# Minibinder design against Ribonuclease VapC

The target is bacterial Ribonuclease VapC.

Target sequence: MRAVLDVNVLVSALLSRGGTPAQIVSSWLTGEFELVVSEALIAELERALEYPKVRTRIPAEDAAAYVELLREGAVAAADPPMPPRRSPDPGDDYLLALAEAQKAVLVTGDQHLLELVARFPIRTPRAFLEGLQGPSAE

Starting binder sequence: SNPLAKKVLKEMDKLKKEVQADPGGYLKELLVKDHMNRVRQVARDPNLSEAEKDAKILEIKKQLMEKVEKLSQ

Here is the predicted structure of the unmutated complex.
């Protein structure tokens, strides 16, 4: 199974060790699914990790090591050119295009993206994590 | 399975527990989890000889220890 995690999920994993995003990143690191990243996703993540409110909680060295972990451990994929305008936040259109091109589930807490589930395989972080923890694994 | 992999995974699990107790150790914990998974993948790879597995597992351990040390400075 392949998944794309939106940037807020990736940042939240560092901000709260016990939260659902942290458990998803841990599941990736234990081989439960393939994480897909792209240049656009990594660039947005780097920008988000530099926000003052994030920087006060995540040192620059930790942010850099996290990005390196993602670059080395995740599946790197090309961003589709000129993604269609589907999201109320145009900064999210590339996520839909990437997930579609890679046949990946998009994992997001953004309600505007979740309203697109009829066209795209989109899951909340909780629903995605529960799907990984199916009866055959336990 | 590969005996070196079992030994190295036990050492990495111990390190994981030590860094879990450290308030500033979350990134180190993620690195340990990642490298443990890499060891498991190497150990299970049917295309590698036992000698190739051993060499790769030792390199994974070395890389982990270097990264953890760098974050500890």
């Amino acid at each position: 199974m392949r998944a794309v995690l939106d940037v807020n999920v990736l940042v939240s994993a560092l901000l709260s060790r016990g939260g659902t995003p942290a458990q998803i990143v841990s599941s990736w690191l234990t081989g439960e699914f393939e994480l897909v990243v792209s240049e656009a996703l990594i660039a947005e993540l780097e920008r988000a990790l530099e926000y003052p409110k994030v920087r006060t909680r995540i040192p620059a060295e930790d942010a850099a090591a996290y990005v390196e972990l993602l670059r080395e451990g995740a599946v790197a994929a090309a961003d589709p050119p000129m993604p269609p305008r589907r999201s109320p936040d145009p900064g999210d259109d590339y996520l839909l295009a990437l997930a579609e091109a890679q046949k990946a589930v998009l994992v997001t807490g953004d309600q505007h993206l979740l309203e697109l589930v009829a066209r795209f395989p989109i899951r909340t972080p909780r629903a995605f994590l529960e799907g990984l923890q199916g009866p055959s694994a336990e | 399975s590969n005996p070196l992999a079992k030994k190295v995974l036990k050492e990495m699990d111990k390190l994981k527990k030590e860094v879990q107790a450290d308030p500033g150790g979350y990134l180190k914990e993620l690195l340990v989890k990642d490298h443990m998974n890499r060891v498991r993948q190497v150990a299970r790879d049917p295309n590698l000889s036992e000698a190739e597995k051993d060499a790769k597992i030792l390199e994974i351990k070395k890389q982990l220890m270097e990264k953890v040390e760098k974050l500890s400075q």

All structures and outcomes here come from a prediction model, and no binding has been measured.

## 1. R38H and K67S

The first mutant swaps two residues of the starting template, R38 on helix 2 and K67 on helix 3, which both form salt bridges with target E72. It ranks far worse, and the model cannot place it reliably. Removing both positive charges probably leaves the target glutamate without a partner, though the two effects cannot be separated.

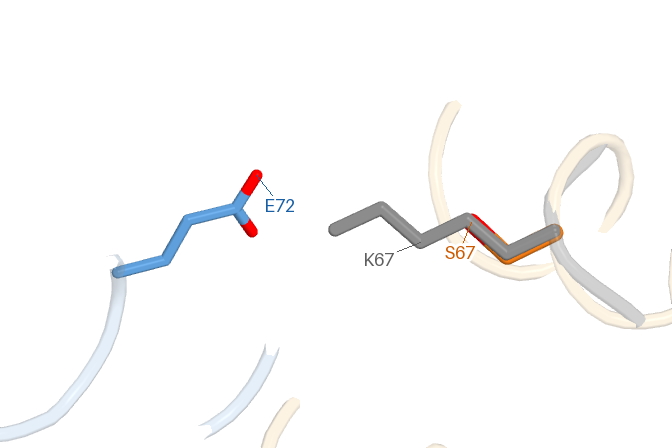
K67S near target E72, with the mutant laid onto the template's pose, the old side chain in gray, the new one in orange and the target in blue. Throughout, dashed lines are the polar contacts of just the one model drawn; the text follows the consensus of the predictions, so the two can differ.

## 2. L30P and R38A

On binder helix 2, L30 rests against target L29 and Y66, while R38 pairs with target E72. Swapping them for proline and alanine is predicted to impair binding severely. No dependable pose emerges. Proline lacks the backbone NH that a helix needs, so it may distort helix 2, while alanine cannot form the salt bridge.

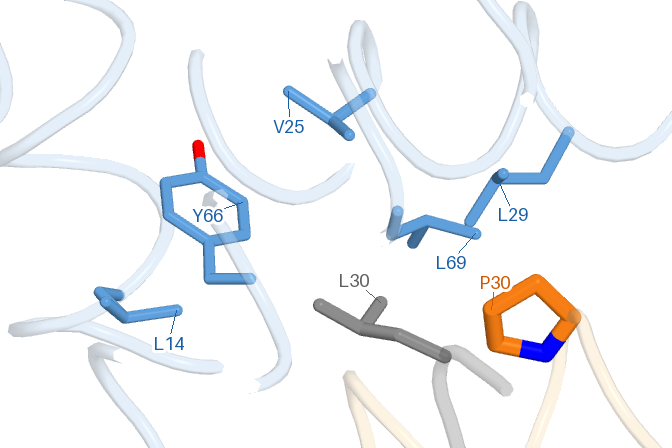
L30P among target L14, V25, L29, Y66 and L69.

## 3. L27N and L30K

Two helix 2 leucines become polar: L27, which touches target D62, A65 and Y66, and L30, which touches target L29 and Y66. By the model, this mutant is much less likely to bind, so the starting design remains the template. The mutant's placement is uncertain, plausibly because burying an amide and a charge against a mostly nonpolar surface is costly.

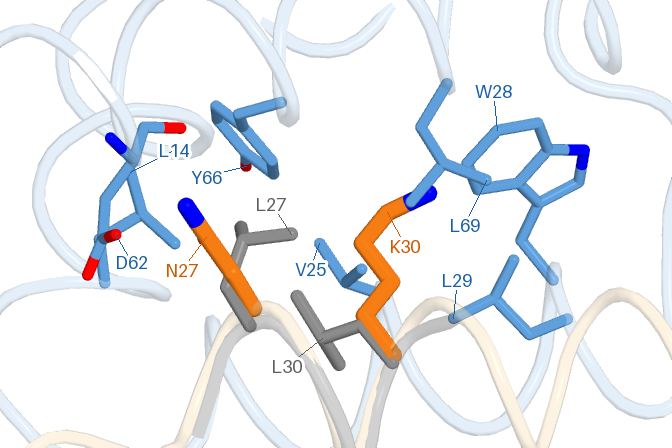
L27N and L30K laid onto the template's pose, near target L14, L29, D62 and Y66.

## 4. D34Y and D54N

Binder D34 on helix 2 lies against target L29 and L69, whereas D54 on helix 3 has no lasting contact with the target. With both swapped, computed binding goes up sharply, and this mutant becomes the template.

Binder Y34 keeps both leucine contacts and extends to target E72 and G73, while binder N54 stays out of the interface. An aromatic ring should suit these leucines better than a carboxylate does. That makes Y34 the likelier cause, although neither swap is tested alone.

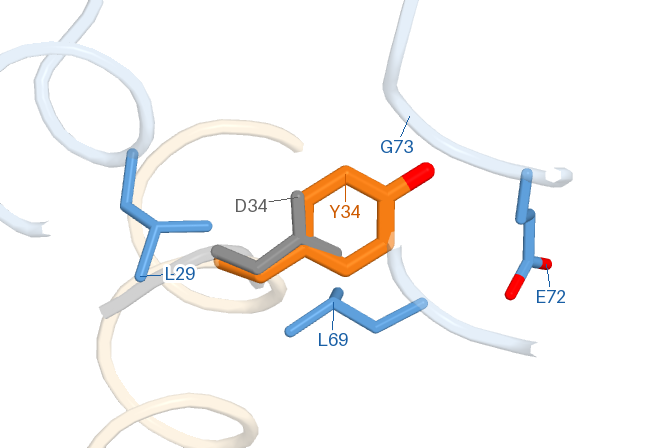
D34Y beside target L29, L69, E72 and G73.

## 5. L27I and K33Q

On helix 2, binder L27 contacts target D62, A65 and Y66, and binder K33 hydrogen-bonds to target S26 while leaning on target L29. The two swaps are predicted to be harmless but bring no gain, and neither is kept. Isoleucine gives up target A65, while glutamine preserves both of lysine's contacts, suggesting that position 33 can do without a charge.

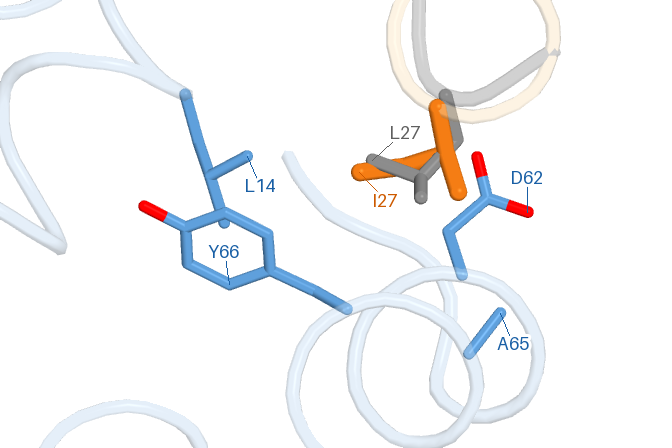
L27I with target L14, D62, A65 and Y66.

## 6. P23E

Binder P23, in the loop before helix 2, only grazes target R17. With glutamate there, the mutant ranks about level with the template, which is retained. The new side chain finds no steady contact, so an opposite charge near the arginine is apparently not enough to make a salt bridge.

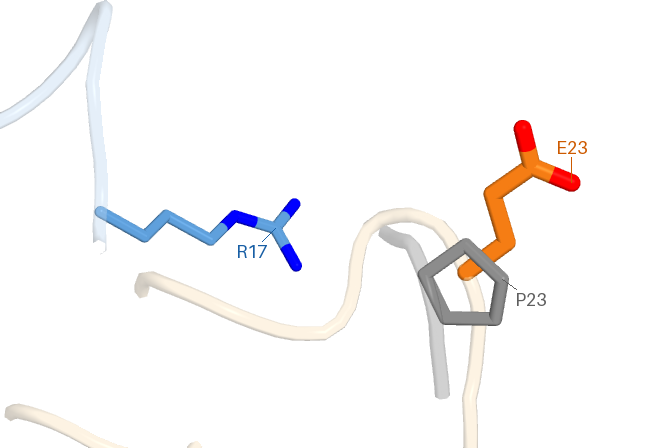
P23E and target R17.

## 7. K33R

Arginine replaces binder K33, the helix 2 partner of target S26 and L29. Computed binding goes down, and lysine stays.

Arginine still hydrogen-bonds to target S26 but leaves target L29. Elsewhere, binder Y34 gains a hydrogen bond to the backbone of target E72, and the backbone of binder D22 loses one to target R17. The charge is unchanged, so the lost packing or the loosened loop may be responsible.

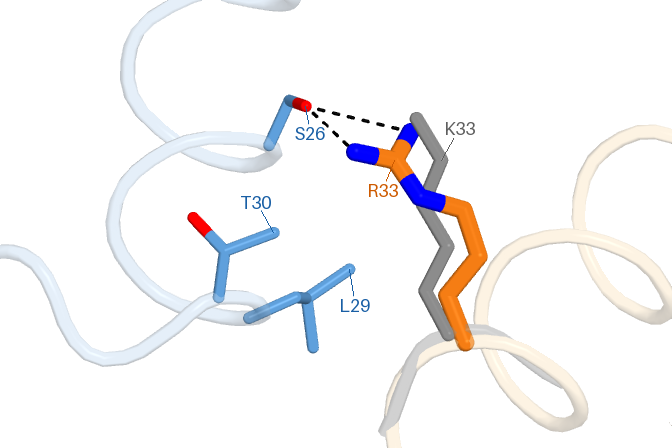
K33R next to target S26, L29 and T30.

## 8. G25S and R38P

In the current template, loop residue G25 brushes target R17, and R38 on helix 2 makes only marginal contact with target E72. Swapping both is predicted to be very harmful, and the mutant is dropped.

Serine still just brushes target R17, and proline makes no stable contact. Binder L30 loses target Y66, although binder Y34 gains a hydrogen bond to the backbone of target E72. Proline may disturb the helix, the loop may need glycine, or both.

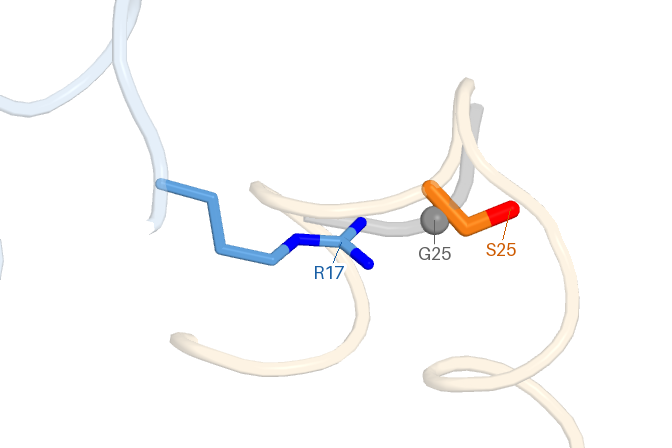
G25S and target R17.

## 9. Y26L and L27M

Near the start of helix 2, binder Y26 sits against target L14 and R17, and binder L27 against target D62, A65 and Y66. The pair of swaps is predicted to improve binding, and both enter the template.

Binder L26 keeps the tyrosine's partners, and M27 adds target L69 to those of the old leucine. The backbone of binder G25 also gains a hydrogen bond to target R17. Flexible methionine may reach farther, or a smaller residue at 26 may let the loop settle, but neither can be credited alone.

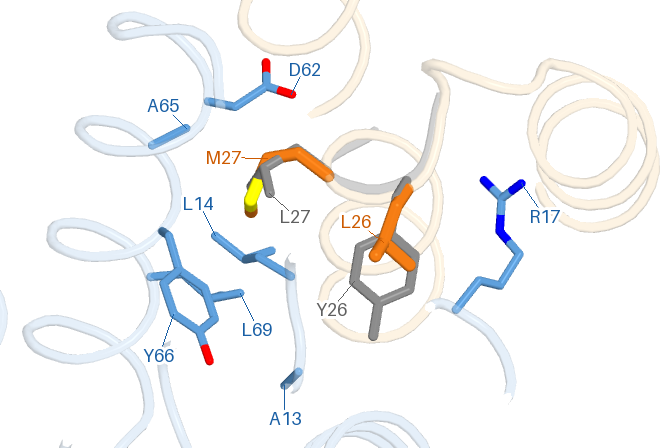
Y26L and L27M facing target L14, R17, D62, A65, Y66 and L69.

## 10. M27Y

Tyrosine takes the place of binder M27, which fits among target D62, A65, Y66 and L69. The mutant ranks far worse and is set aside. The model finds no convincing pose for it. Since leucine, isoleucine and methionine are all accommodated, the site probably lacks room for a rigid ring.

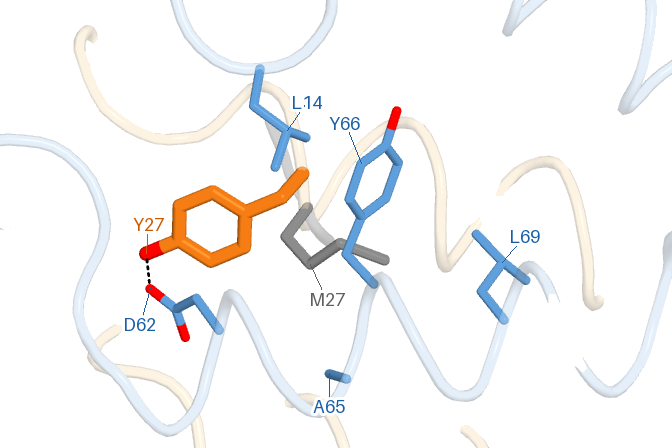
M27Y among target L14, D62, A65, Y66 and L69.

## 11. M27Y and Y34Q

The same swap of binder M27, next to target D62, A65, Y66 and L69, now comes with glutamine for binder Y34, which covers target L29, L69, E72 and G73. Computed binding drops steeply, and the template is unchanged. Again there is no trustworthy pose. M27Y does similar damage alone, so little can be inferred about Y34Q.

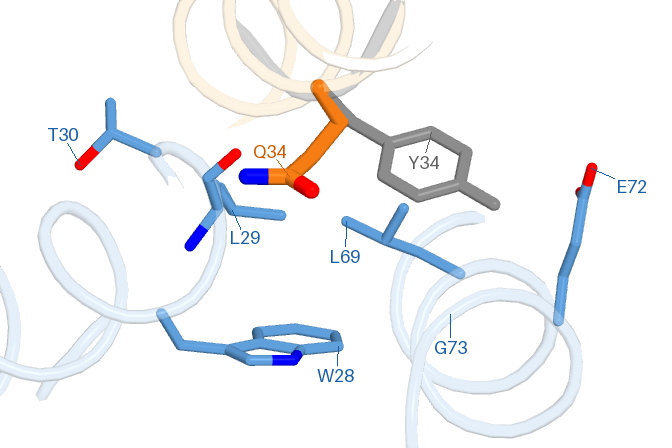
Y34Q laid onto the template's pose, near target L29, L69, E72 and G73.

## 12. K33Y

Binder K33, with its hydrogen bond to target S26 and its contact with target L29, becomes tyrosine. By the model, the mutant is about as likely to bind as the template, so lysine is kept. The ring lies across target S26, L29 and T30 without the hydrogen bond, and the broader packing may offset that loss.

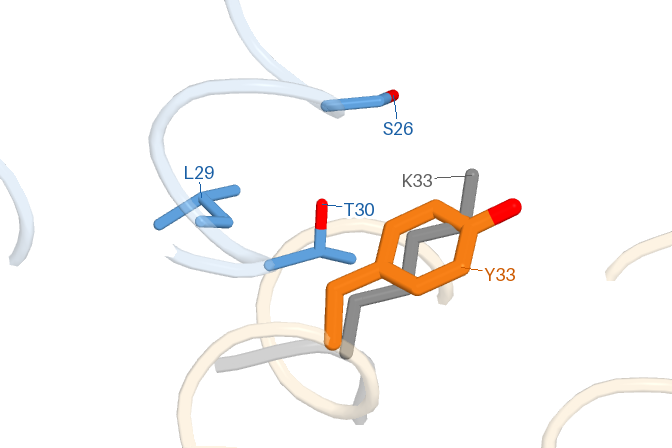
K33Y beside target S26, L29 and T30.

## 13. L30Y

Binder L30 on helix 2 now touches target V25, L29 and Y66. Swapping it for tyrosine is predicted to be helpful, and the mutant takes over as the template.

The tyrosine keeps those partners, adds target A13 and L14, and hydrogen-bonds to the A13 backbone. Binder M27 also picks up target L14, and binder K33 presses against target S26. The ring appears to fill spare nonpolar space while its hydroxyl finds a partner, a combination that leucine, lysine and proline cannot offer.

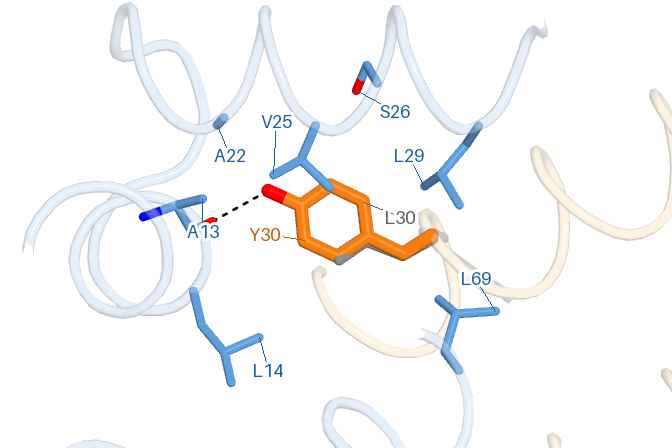
L30Y with target A13, L14, V25 and L29.

## 14. Y30L and V68I

Leucine replaces binder Y30, which bonds to the backbone of target A13 and contacts target L14, V25, L29 and Y66. Isoleucine replaces binder V68, a helix 3 residue with no steady target partner. The mutant ranks worse and is not kept.

The leucine reaches only target V25, L29 and Y66, and the isoleucine makes no lasting contact. Binder M27, K33 and Y34 lose their packing against target L14, S26 and E72, respectively. This largely mirrors the previous mutant, pointing to the missing tyrosine.

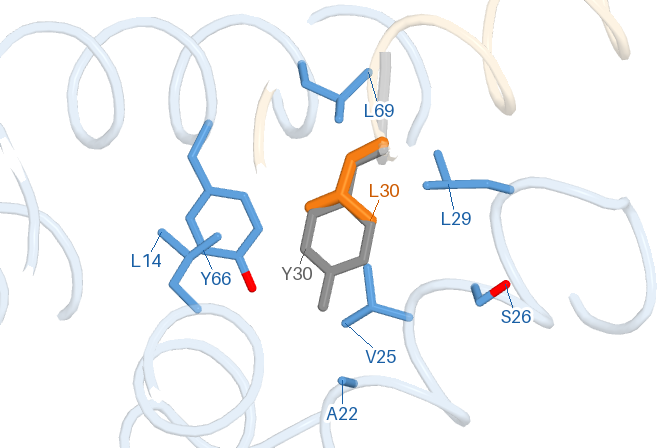
Y30L with target L14, V25, L29 and Y66.

## 15. K33Q and L71K

Binder K33 engages target S26 and L29, while binder L71, near the end of helix 3, rests on target E61 and A65. Together these swaps are predicted to impair binding, and the template stands.

Glutamine reproduces the old contacts, but binder K71 retains only target E61. The hydrogen bond from binder G25 to target R17 and the salt bridge from binder R38 to target E72 also disappear. Because K33Q is tolerated in mutant 5, losing the nonpolar L71 is the more probable cause.

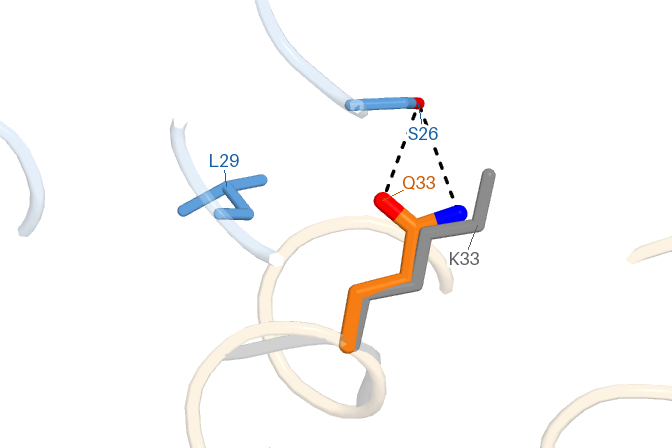
K33Q next to target S26 and L29.

## 16. Y34R and L71K

Positive charges replace binder Y34, which spans target L29, L69, E72 and G73, and binder L71, which meets target E61 and A65. The model makes this mutant less likely to bind, and neither swap is carried forward.

Arginine holds only the two target leucines, and lysine hardly reaches target E61. Binder M27 loses target L14, and binder R38 loses its salt bridge to target E72. Neither new charge pairs with the nearby glutamates, so packing seems to be given up for nothing.

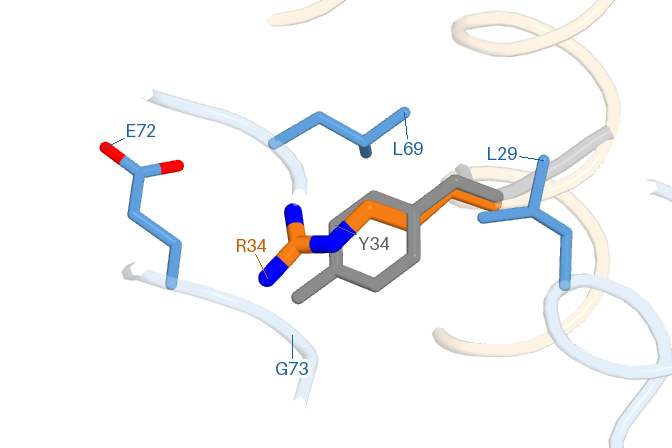
Y34R beside target L29, L69, E72 and G73.

## 17. G25Y

Binder G25, whose backbone hydrogen-bonds to target R17 from the loop, becomes tyrosine. Computed binding falls a long way, and glycine is retained.

The tyrosine only skims target R17, P59 and D62, and the backbone bonds to R17 from binder positions 19 and 25 are both gone. Glycine probably permits a loop shape that presents the backbone to the arginine, which would also fit the mutant containing G25S.

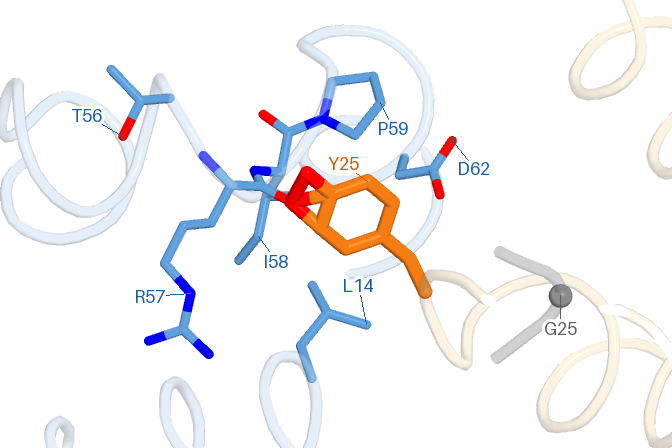
G25Y near target T56, R57, I58, P59 and D62, with the template laid onto the mutant's pose.

## The best design and what the target favors

The best design is mutant 13, which carries Y26L, L27M, L30Y, D34Y and D54N and ranks far better than the start.

Final binder sequence: SNPLAKKVLKEMDKLKKEVQADPGGLMKEYLVKYHMNRVRQVARDPNLSEAEKNAKILEIKKQLMEKVEKLSQ

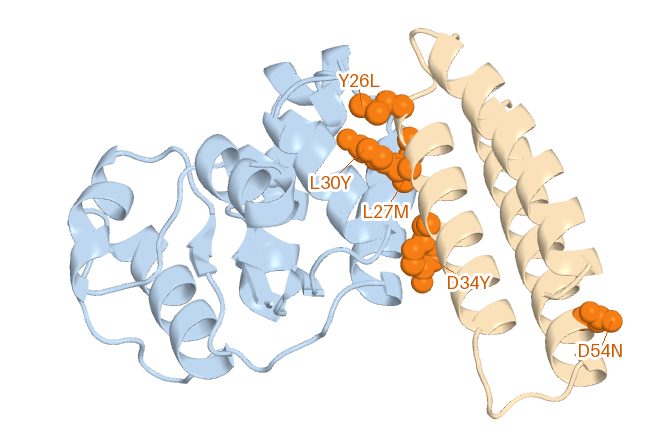
The final complex, with the target in pale blue, the binder in pale orange and side chains that differ from the start as orange spheres.

The predictions favor a nonpolar face on binder helix 2, built from positions 26, 27, 30 and 34. Tyrosine at 30 has the clearest support, packing among target L14, V25, L29 and Y66 and bonding to the backbone of target A13. Tyrosine also appears to suit 34, over target L29 and L69. Position 27 favors a nonaromatic hydrophobic residue such as methionine, while leucine at 26 is enough to cover target L14 and R17.

Around this core, the modelled binder holds target R17 through the backbones of V19, D22 and G25 and a salt bridge from E29. Binder R38 and K67 pair with target E72, binder N37 touches target T30, and binder L71 covers target E61 and A65. Position 33 accepts lysine, tyrosine and apparently glutamine, which all stay on target L29, unlike the lower-ranking arginine.

The predictions argue against tyrosine at binder positions 25 and 27. With less certainty, since the evidence comes from paired swaps, they also disfavor proline within helix 2, strongly polar or charged residues at 27, 30 and 34, lysine at 71, and removing both positive partners of target E72.